# Substitutions at an antibody interface with a Carnobacterium methyltransferase

A helix-borne arginine, able to offer charge, hydrogen bonds and a flat packing surface, is the most distinctive residue of this site on the Carnobacterium methylated-DNA--protein-cysteine methyltransferase. The binder is an antibody Fv, numbered sequentially along each chain. All structures and binding effects here are model predictions, not experimental findings.

Target sequence: MLINSPIGFLHILEDQQGITNIIFVNEEEALAIKKVTTGPFGKQLALELERYFSGELKKFTVPLSLQVGTPFQQHVWQALQNVPYGSTQSYADIAVAIENPKAVRAIGQANRNNPLPIVIPCHRIIGKNGSMTGYSGASEIGIAKKRYLLALEKNNCVSAR

Starting design and first lead: VH: EVQLVQSGAELKKPGESLKISCKASGYSFTSYYIVWVRQMPGEGLEWMGSIYPDDSDTRYSLSFEGRVTFSVDKSTTTAYLQWSSLKVSDSAIYYCARPMRPANFLFGLAPWGQGTLVTVSS VL: DIVMTQSPSSLSASVGDRVTITCRASQSISHLLNWYQQKPGKAPKVLIYAASILRSGIPSRFSGSGSGSHFTLTISSLQPEDFATYYCQENSVPPYITFGQGTKVEIK

In silico complex, binder last:
């Protein structure tokens, strides 16, 4: 499934259990994908992404299928899902949350290798001093996209506690 | 013009040390993994490991852990592969490669270096 | 560790033939599979990524399919320049990757 969004084209992949990948593609790559059949999870995510980018949706409910990554990476991705809409945390905060405070560099690696950007909110993790750079370089999301998502969430974060 | 240019062919004897290089140009060196791949004569591609130049985070394949060392020099945008003691079985072509995307492997490896032939013989 | 098994390890074919190469993963890798072509004395090049996405500039006679643990590369009408060795490669546990053992396509 292909979705046009304010931060680019998204290729959505799914299995029988849920969404497996969200992949950023350029216009040329998007043309190659046009004939992919959309399943029920892809249709749900498309509606949720539309509402998310409009500022209406604060929490995704589409089922996710995390079939890849090491147990450590999956633990990190699960901890990222607990970072609230409109909030940010540091890599050190995530290290504490997974009870592995020495693993800050490995968390940076896991964050940049997130198979489900936007829905698993890797963009909500920033440097302790507010730095937008990720550990070990840029994620697939990129710094410009991260800034867009954070600004969107900040501008639409009202009354929610 | 993203490029990886590797050092020239090596003829070595068993027990000697060796360090080969992979010079990167045309992109932000610290934003992309460098991958090392071995190809023994007439054989397939073997992932040896990956290094992230920003922080030198290194992952070795089980077959190569303890047998080789990866390093980078950010100031010269160069990655290195080294052995402390070569064996005849290390005779192969060694490639460096970069993933197409920053910090992930979703779209495969491109570009590749041209390869460095290492011949180890008595 | 993930094991990638290609079938066949080699095949002989004529120009114009339809060629199918399979790749199996020892566990689910979702769609995180790439296909490479390597000609003698050259570095490999990416043909297909994410199981089915054709890289820009690769001829449309190449196609990929599959998900989970079973994948295929198809060449619909083999051309003289397609005689090469083909590799699958998984990337489900970054920065770790695994290549299949390769499939050599030879002229009959």
């Amino acid at each position: 499934m292909l979705i046009n969004s304010p931060i680019g084209f998204l290729h959505i992949l799914e299995d029988q259990q849920g969404i497996t990948n969200i992949i950023f593609v350029n216009e040329e790559e998007a043309l190659a994908i046009k004939k992919v059949t959309t399943g029920p999870f892809g249709k749900q995510l498309a509606l949720e992404l539309e509402r998310y980018f409009s500022g209406e949706l604060k929490k995704f409910t589409v089922p996710l299928s995390l079939q890849v990554g090491t147990p450590f990476q999956q633990h990190v991705w699960q901890a990222l899902q607990n970072v609230p809409y409109g909030s940010t945390q540091s890599y050190a905060d995530i290290a504490v949350a997974i009870e592995n405070p020495k693993a800050v560099r490995a968390i940076g690696q896991a964050n940049r290798n997130n198979p489900l950007p936007i829905v698993i909110p890797c963009h909500r993790i920033i440097g302790k001093n507010g730095s937008m750079t990720g550990y070990s370089g840029a994620s697939e999301i990129g710094i410009a996209k991260k800034r867009y998502l954070l600004a969107l969430e900040k501008n639409n974060c009202v009354s929610a506690r | 013009e993203v490029q990886l240019v590797q050092s020239g062919a090596e003829l070595k004897k068993p027990g000697e040390s060796l360090k080969i290089s992979c010079k990167a140009s045309g992109y932000s060196f610290t934003s992309y993994y460098i991958v090392w791949v071995r190809q023994m004569p007439g054989e397939g591609l073997e992932w040896m490991g990956s290094i992230y130049p920003d922080d030198s985070d290194t992952r070795y394949s089980l077959s190569f852990e303890g047998r080789v060392t990866f390093s980078v020099d950010k100031s010269t945008t160069t990655a290195y592969l080294q052995w402390s003691s070569l064996k005849v079985s290390d005779s192969a072509i060694y490639y460096c490669a970069r993933p197409m995307r920053p910090a992930n492997f979703l779209f495969g490896l491109a570009p590749w270096g041209q390869g460095t032939l290492v011949t180890v013989s008595s | 560790d993930i094991v990638m098994t290609q079938s066949p390890s080699s095949l002989s074919a004529s120009v114009g033939d339809r060629v199918t190469i399979t790749c199996r993963a020892s566990q689910s890798i979702s769609h995180l599979l790439n296909w490479y072509q390597q000609k003698p004395g050259k570095a490999p090049k990416v043909l297909i990524y994410a199981a089915s996405i054709l890289r820009s500039g690769i001829p449309s006679r190449f196609s990929g399919s599959g998900s989970g643990s079973h994948f295929t590369l198809t060449i619909s009408s083999l051309q003289p320049e397609d005689f090469a060795t083909y590799y699958c490669q998984e990337n489900s546990v970054p920065p770790y990757i695994t290549f299949g053992q390769g499939t050599k396509v030879e002229i009959k």

## 1. Heavy D55E and P102W

Heavy D55E with heavy P102W is computed to be unfavorable. In the current lead, heavy D55 in CDR-H2 forms a salt bridge with target R105, while heavy P102 in CDR-H3 grazes target A138, S139 and E140. Charge is conserved, so added bulk or altered loop shape may be responsible, but the variant cannot be placed reliably.

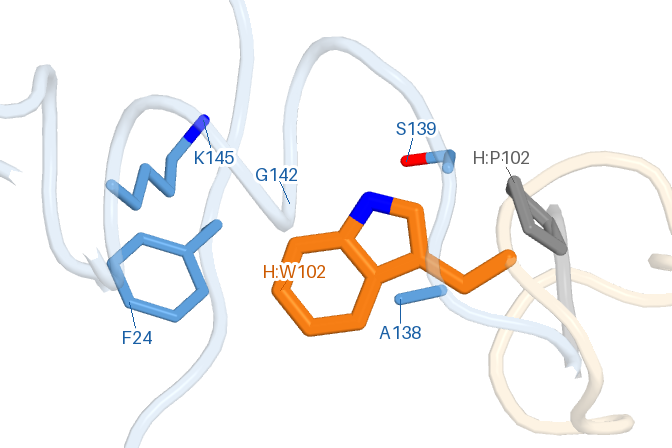
Heavy P102W near target F24, A138 and S139, with the old side chain gray, the new one orange and target residues blue. These views use one predicted model apiece and draw its polar contacts as dashes; the discussion ignores those that don't recur across predictions.

## 2. Heavy N104K and light S30Y

Heavy N104K and light S30Y are predicted to destabilize the complex severely. Heavy N104 hydrogen-bonds to target E140, and light S30 in CDR-L1 skims target T20, N21 and V68. Both replacements are larger and might crowd the interface, although their contacts are uncertain.

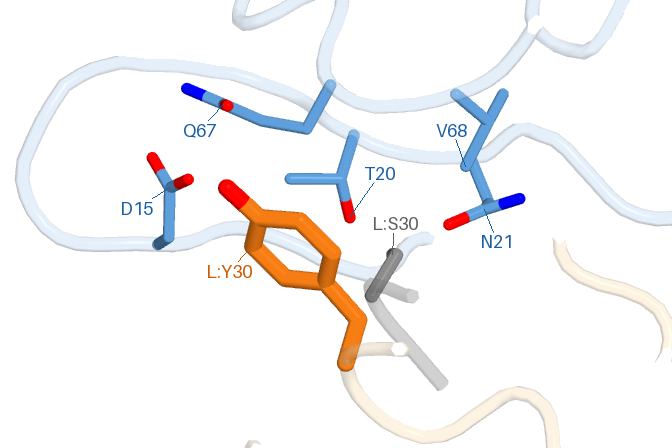
Light S30Y with target T20, N21, Q67 and V68.

## 3. Heavy D55V and D57G, light A50H and S56T

With heavy D55V and D57G plus light A50H and S56T, the modelled interaction gets weaker. Two carboxylates disappear near target R105 and R112, plausibly reducing charge complementarity. In CDR-L2, light A50 originally brushes target I23 and light S56 hydrogen-bonds to target E28. No dependable structure shows what replaces these contacts.

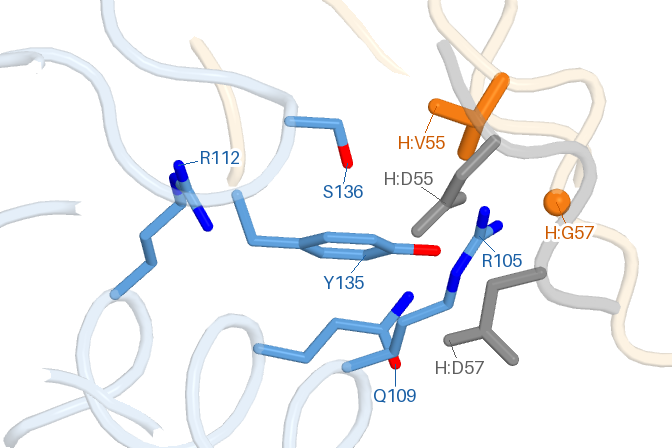
Heavy D55V and D57G with target R105, Q109 and R112.

## 4. Heavy D57N and light S92D

The design carrying heavy D57N and light S92D greatly underperforms in silico. Light S92 in CDR-L3 rests against target V68 and shares a backbone hydrogen bond with target G69. Aspartate may suit that nonpolar neighbor poorly, while heavy D57N removes a charge near the target arginines. The new binding geometry is unresolved.

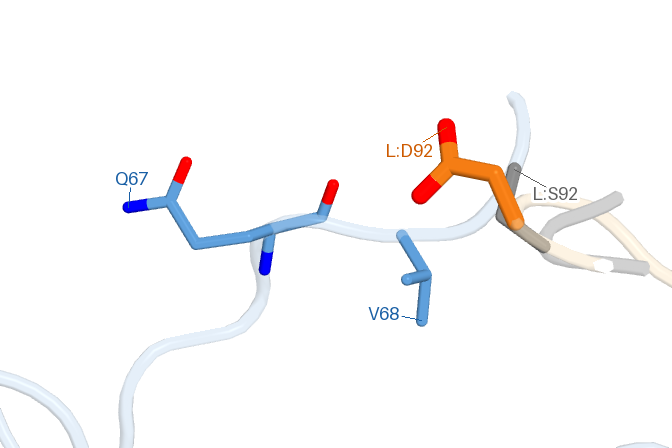
Light S92D beside target Q67 and V68.

## 5. Light S30G and S92K

Light S30G together with light S92K is computed to be unfavorable, so the starting design remains the current lead. Both serines border target V68. Glycine adds flexibility and lysine adds length and charge, but without a trustworthy pose the contacts cannot explain the result.

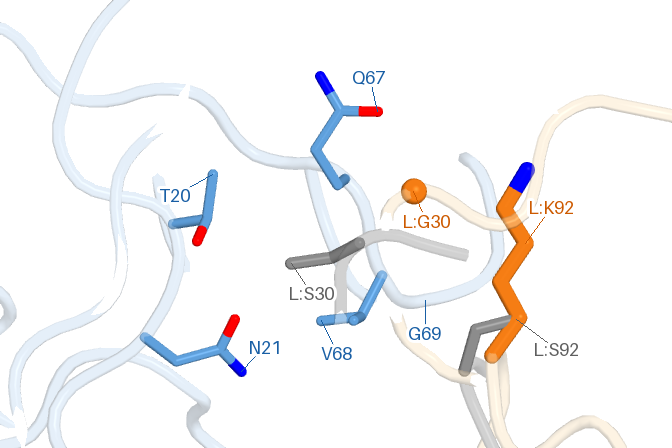
Light S92K and S30G with target N21, Q67, V68 and G69.

## 6. Light S92K and V93Y

Light S92K with light V93Y is predicted to stabilize the complex greatly, and this design becomes the current lead. Light K92 keeps the backbone bond to target G69 and trades packing against target V68 for packing and hydrogen bonding with target Q67. Light Y93 lies against target G69 and T70, a loop that valine scarcely reaches.

The antibody also shifts: heavy S31, D57 and L106 gain contacts with target S139, Q109 and N21, respectively, while heavy N104 releases target E140. Since design 5 also contains the lysine, the tyrosine or the pairing probably matters.

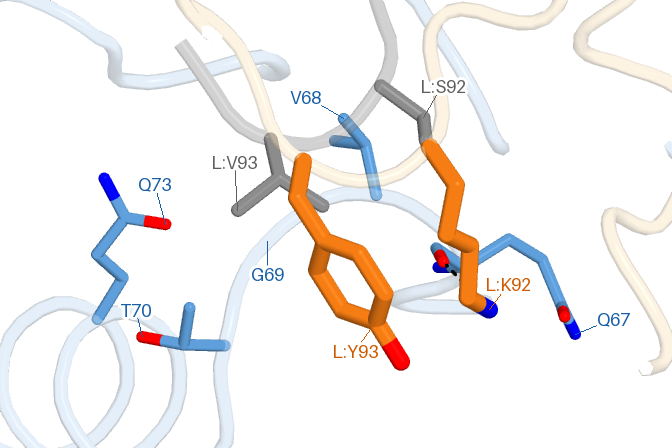
Light S92K and V93Y with target Q67, G69 and T70.

## 7. Heavy R101N and light H31T

The modelled interaction weakens with heavy R101N and light H31T. Heavy N101 preserves a hydrogen bond to the target F24 backbone but loses arginine's salt bridge to target E29. Light T31 gives up histidine's contacts with target T20 and N21, and heavy A103 leaves target R112. Any of these losses could contribute.

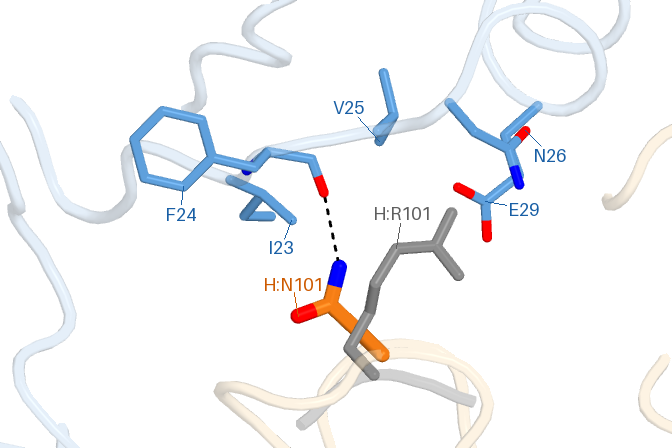
Heavy R101N with target F24, V25 and E29.

## 8. Heavy D55L and F107L, light S30F and L32P

Combining heavy D55L and F107L with light S30F and L32P is computed to be highly unfavorable. Heavy L55 loses the current lead's hydrogen bond to target R105 and salt bridge to target R112. Heavy L107 lacks phenylalanine's packing against target H11, I23 and V25. Light F30 still meets target Q67, but light P32 largely withdraws from target Q67 and V68. The pose shifts, perhaps partly because proline distorts CDR-L1.

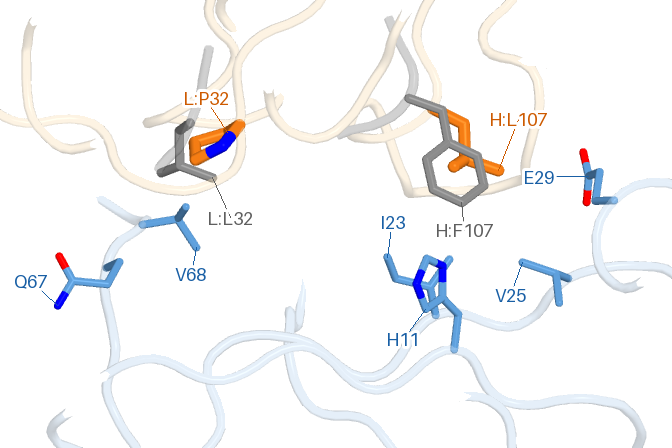
Heavy F107L and light L32P with target H11, I23, V25, Q67 and V68.

## 9. Light I53L and K92A

Light I53L with light K92A underperforms the current lead by a wide margin in silico. Light residue 53 moves from target L13 to target H11. Light A92 retains the backbone bond to target G69 but exchanges its target Q67 contacts for packing against target V68. Although light P94 gains contacts, heavy D57 and R59 both release target Q109, suggesting a cost that extends across the interface.

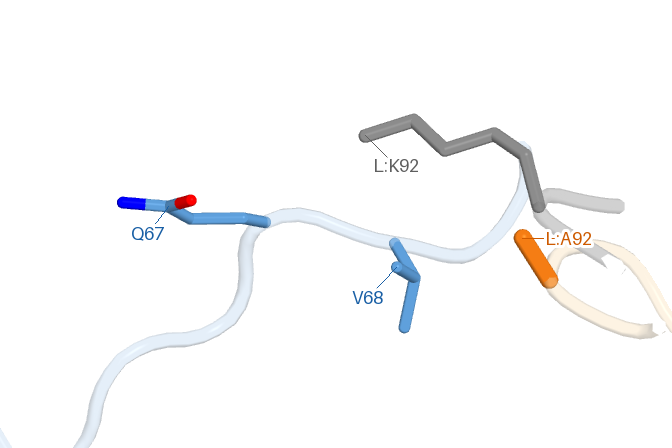
Light K92A beside target Q67 and V68.

## 10. Heavy N104I and light S30E

Heavy N104I and light S30E are predicted to destabilize the complex sharply. In the current lead, heavy N104 only brushes target I23, and light S30 sits against target Q67. The variant has no reliable placement, so the roles of the added hydrophobic group and charge remain unclear.

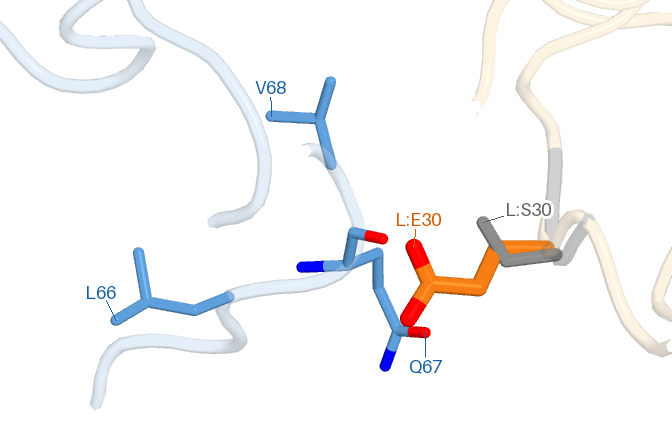
Light S30E, overlaid on the earlier design's pose, with target L66, Q67 and V68.

## 11. Heavy Y52Q and D55Q, light L32V and L54E

With heavy Y52Q and D55Q and light L32V and L54E, the modelled interaction gets much weaker. Target R112 loses both the aromatic packing of heavy Y52 and the charge of heavy D55. The shorter light V32 reaches target V68 but no longer target Q67. A new salt bridge from light E54 to target K34 apparently cannot compensate.

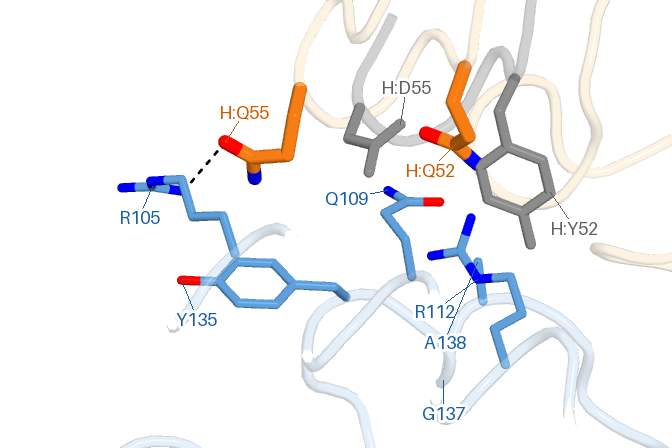
Heavy D55Q and Y52Q with target R105, Q109 and R112.

## 12. Heavy R101G, L106E and F107L, light S30G

The design with heavy R101G, L106E and F107L and light S30G outperforms the current lead in silico and replaces it. Heavy E106 adds a hydrogen bond to target N21, whose amide leucine could only lean against. Heavy L107 keeps packing with target I23, while heavy G101 loses arginine's bonds to target F24 and E29, and light G30 loosens from target Q67.

Elsewhere, heavy Y52 and D54 gain packing against target G137 and A138. The gains may outweigh the losses, but no single substitution can take the credit.

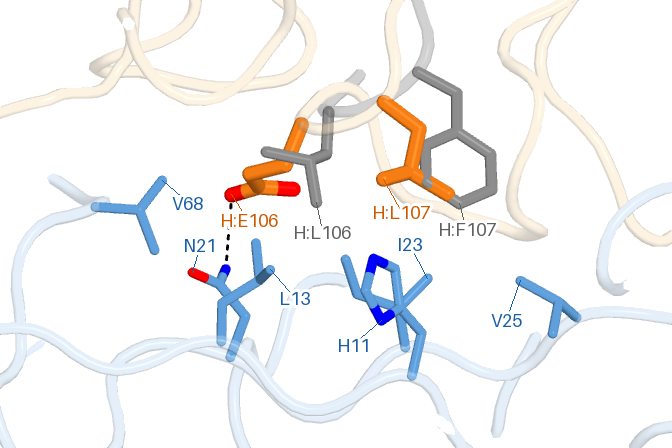
Heavy F107L and L106E with target H11, N21 and I23.

## 13. Heavy A103Q and light K92H

Heavy A103Q with light K92H is computed to be strongly unfavorable. Heavy A103 fits against target R112, whereas glutamine makes only glancing contacts, possibly for lack of room. Light H92 loses the hydrogen bonds to the backbone of target Q67 and G69, and light L32 and P94 also lose packing on that loop.

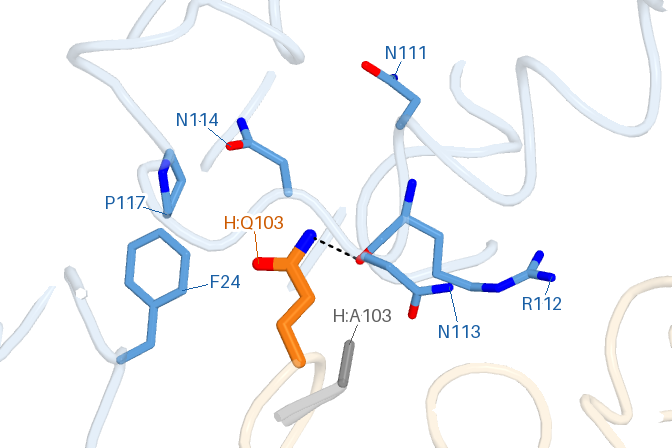
Heavy A103Q with target F24, R112, N114 and P117.

## 14. Light I53L and N91G

Light I53L and N91G are predicted to stabilize the complex, and both are kept. Light L53 packs against target V36, where isoleucine only grazes target L13. Light G91, like asparagine, hardly meets target V68, but may let CDR-L3 adjust: light P94 moves from target V68 to N113, and light K92 loses its bond to target Q67. This result suggests that light K92A is the likelier liability in design 9, although the backgrounds differ.

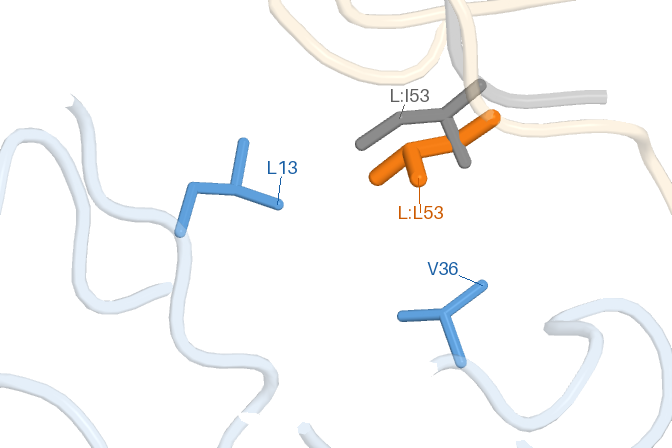
Light I53L with target L13 and V36.

## What the predictions favor

Design 14 is the best overall and far outperforms the start in silico. It carries heavy R101G, L106E and F107L with light S30G, I53L, N91G, S92K and V93Y.

Final sequence: VH: EVQLVQSGAELKKPGESLKISCKASGYSFTSYYIVWVRQMPGEGLEWMGSIYPDDSDTRYSLSFEGRVTFSVDKSTTTAYLQWSSLKVSDSAIYYCARPMGPANFELGLAPWGQGTLVTVSS VL: DIVMTQSPSSLSASVGDRVTITCRASQSIGHLLNWYQQKPGKAPKVLIYAASLLRSGIPSRFSGSGSGSHFTLTISSLQPEDFATYYCQEGKYPPYITFGQGTKVEIK

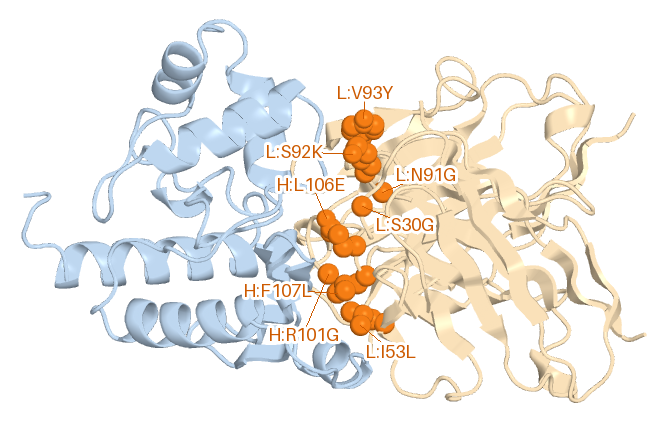
The final complex, with the target pale blue, the binder pale orange and side chains that differ from the start as orange spheres.

The predictions favor surrounding target R112 with aromatic rings at heavy Y33 and Y52, carboxylates at heavy D55 and D57, and a small residue at heavy A103. Along target Q67 to T70, they favor leucine at light 32 and lysine paired with tyrosine at light 92 and 93. Target N21 suits a hydrogen-bond acceptor such as heavy E106, while target I23 and V36 suit the nonpolar heavy L107 and light L53.

Designs that replace the CDR-H2 aspartates at heavy 55 or 57, enlarge heavy 102 or 103, alter heavy N104, shorten light L32 or remove light K92 all fare worse in the model. Because every design combines substitutions, these preferences remain inferences that depend on the surrounding sequence.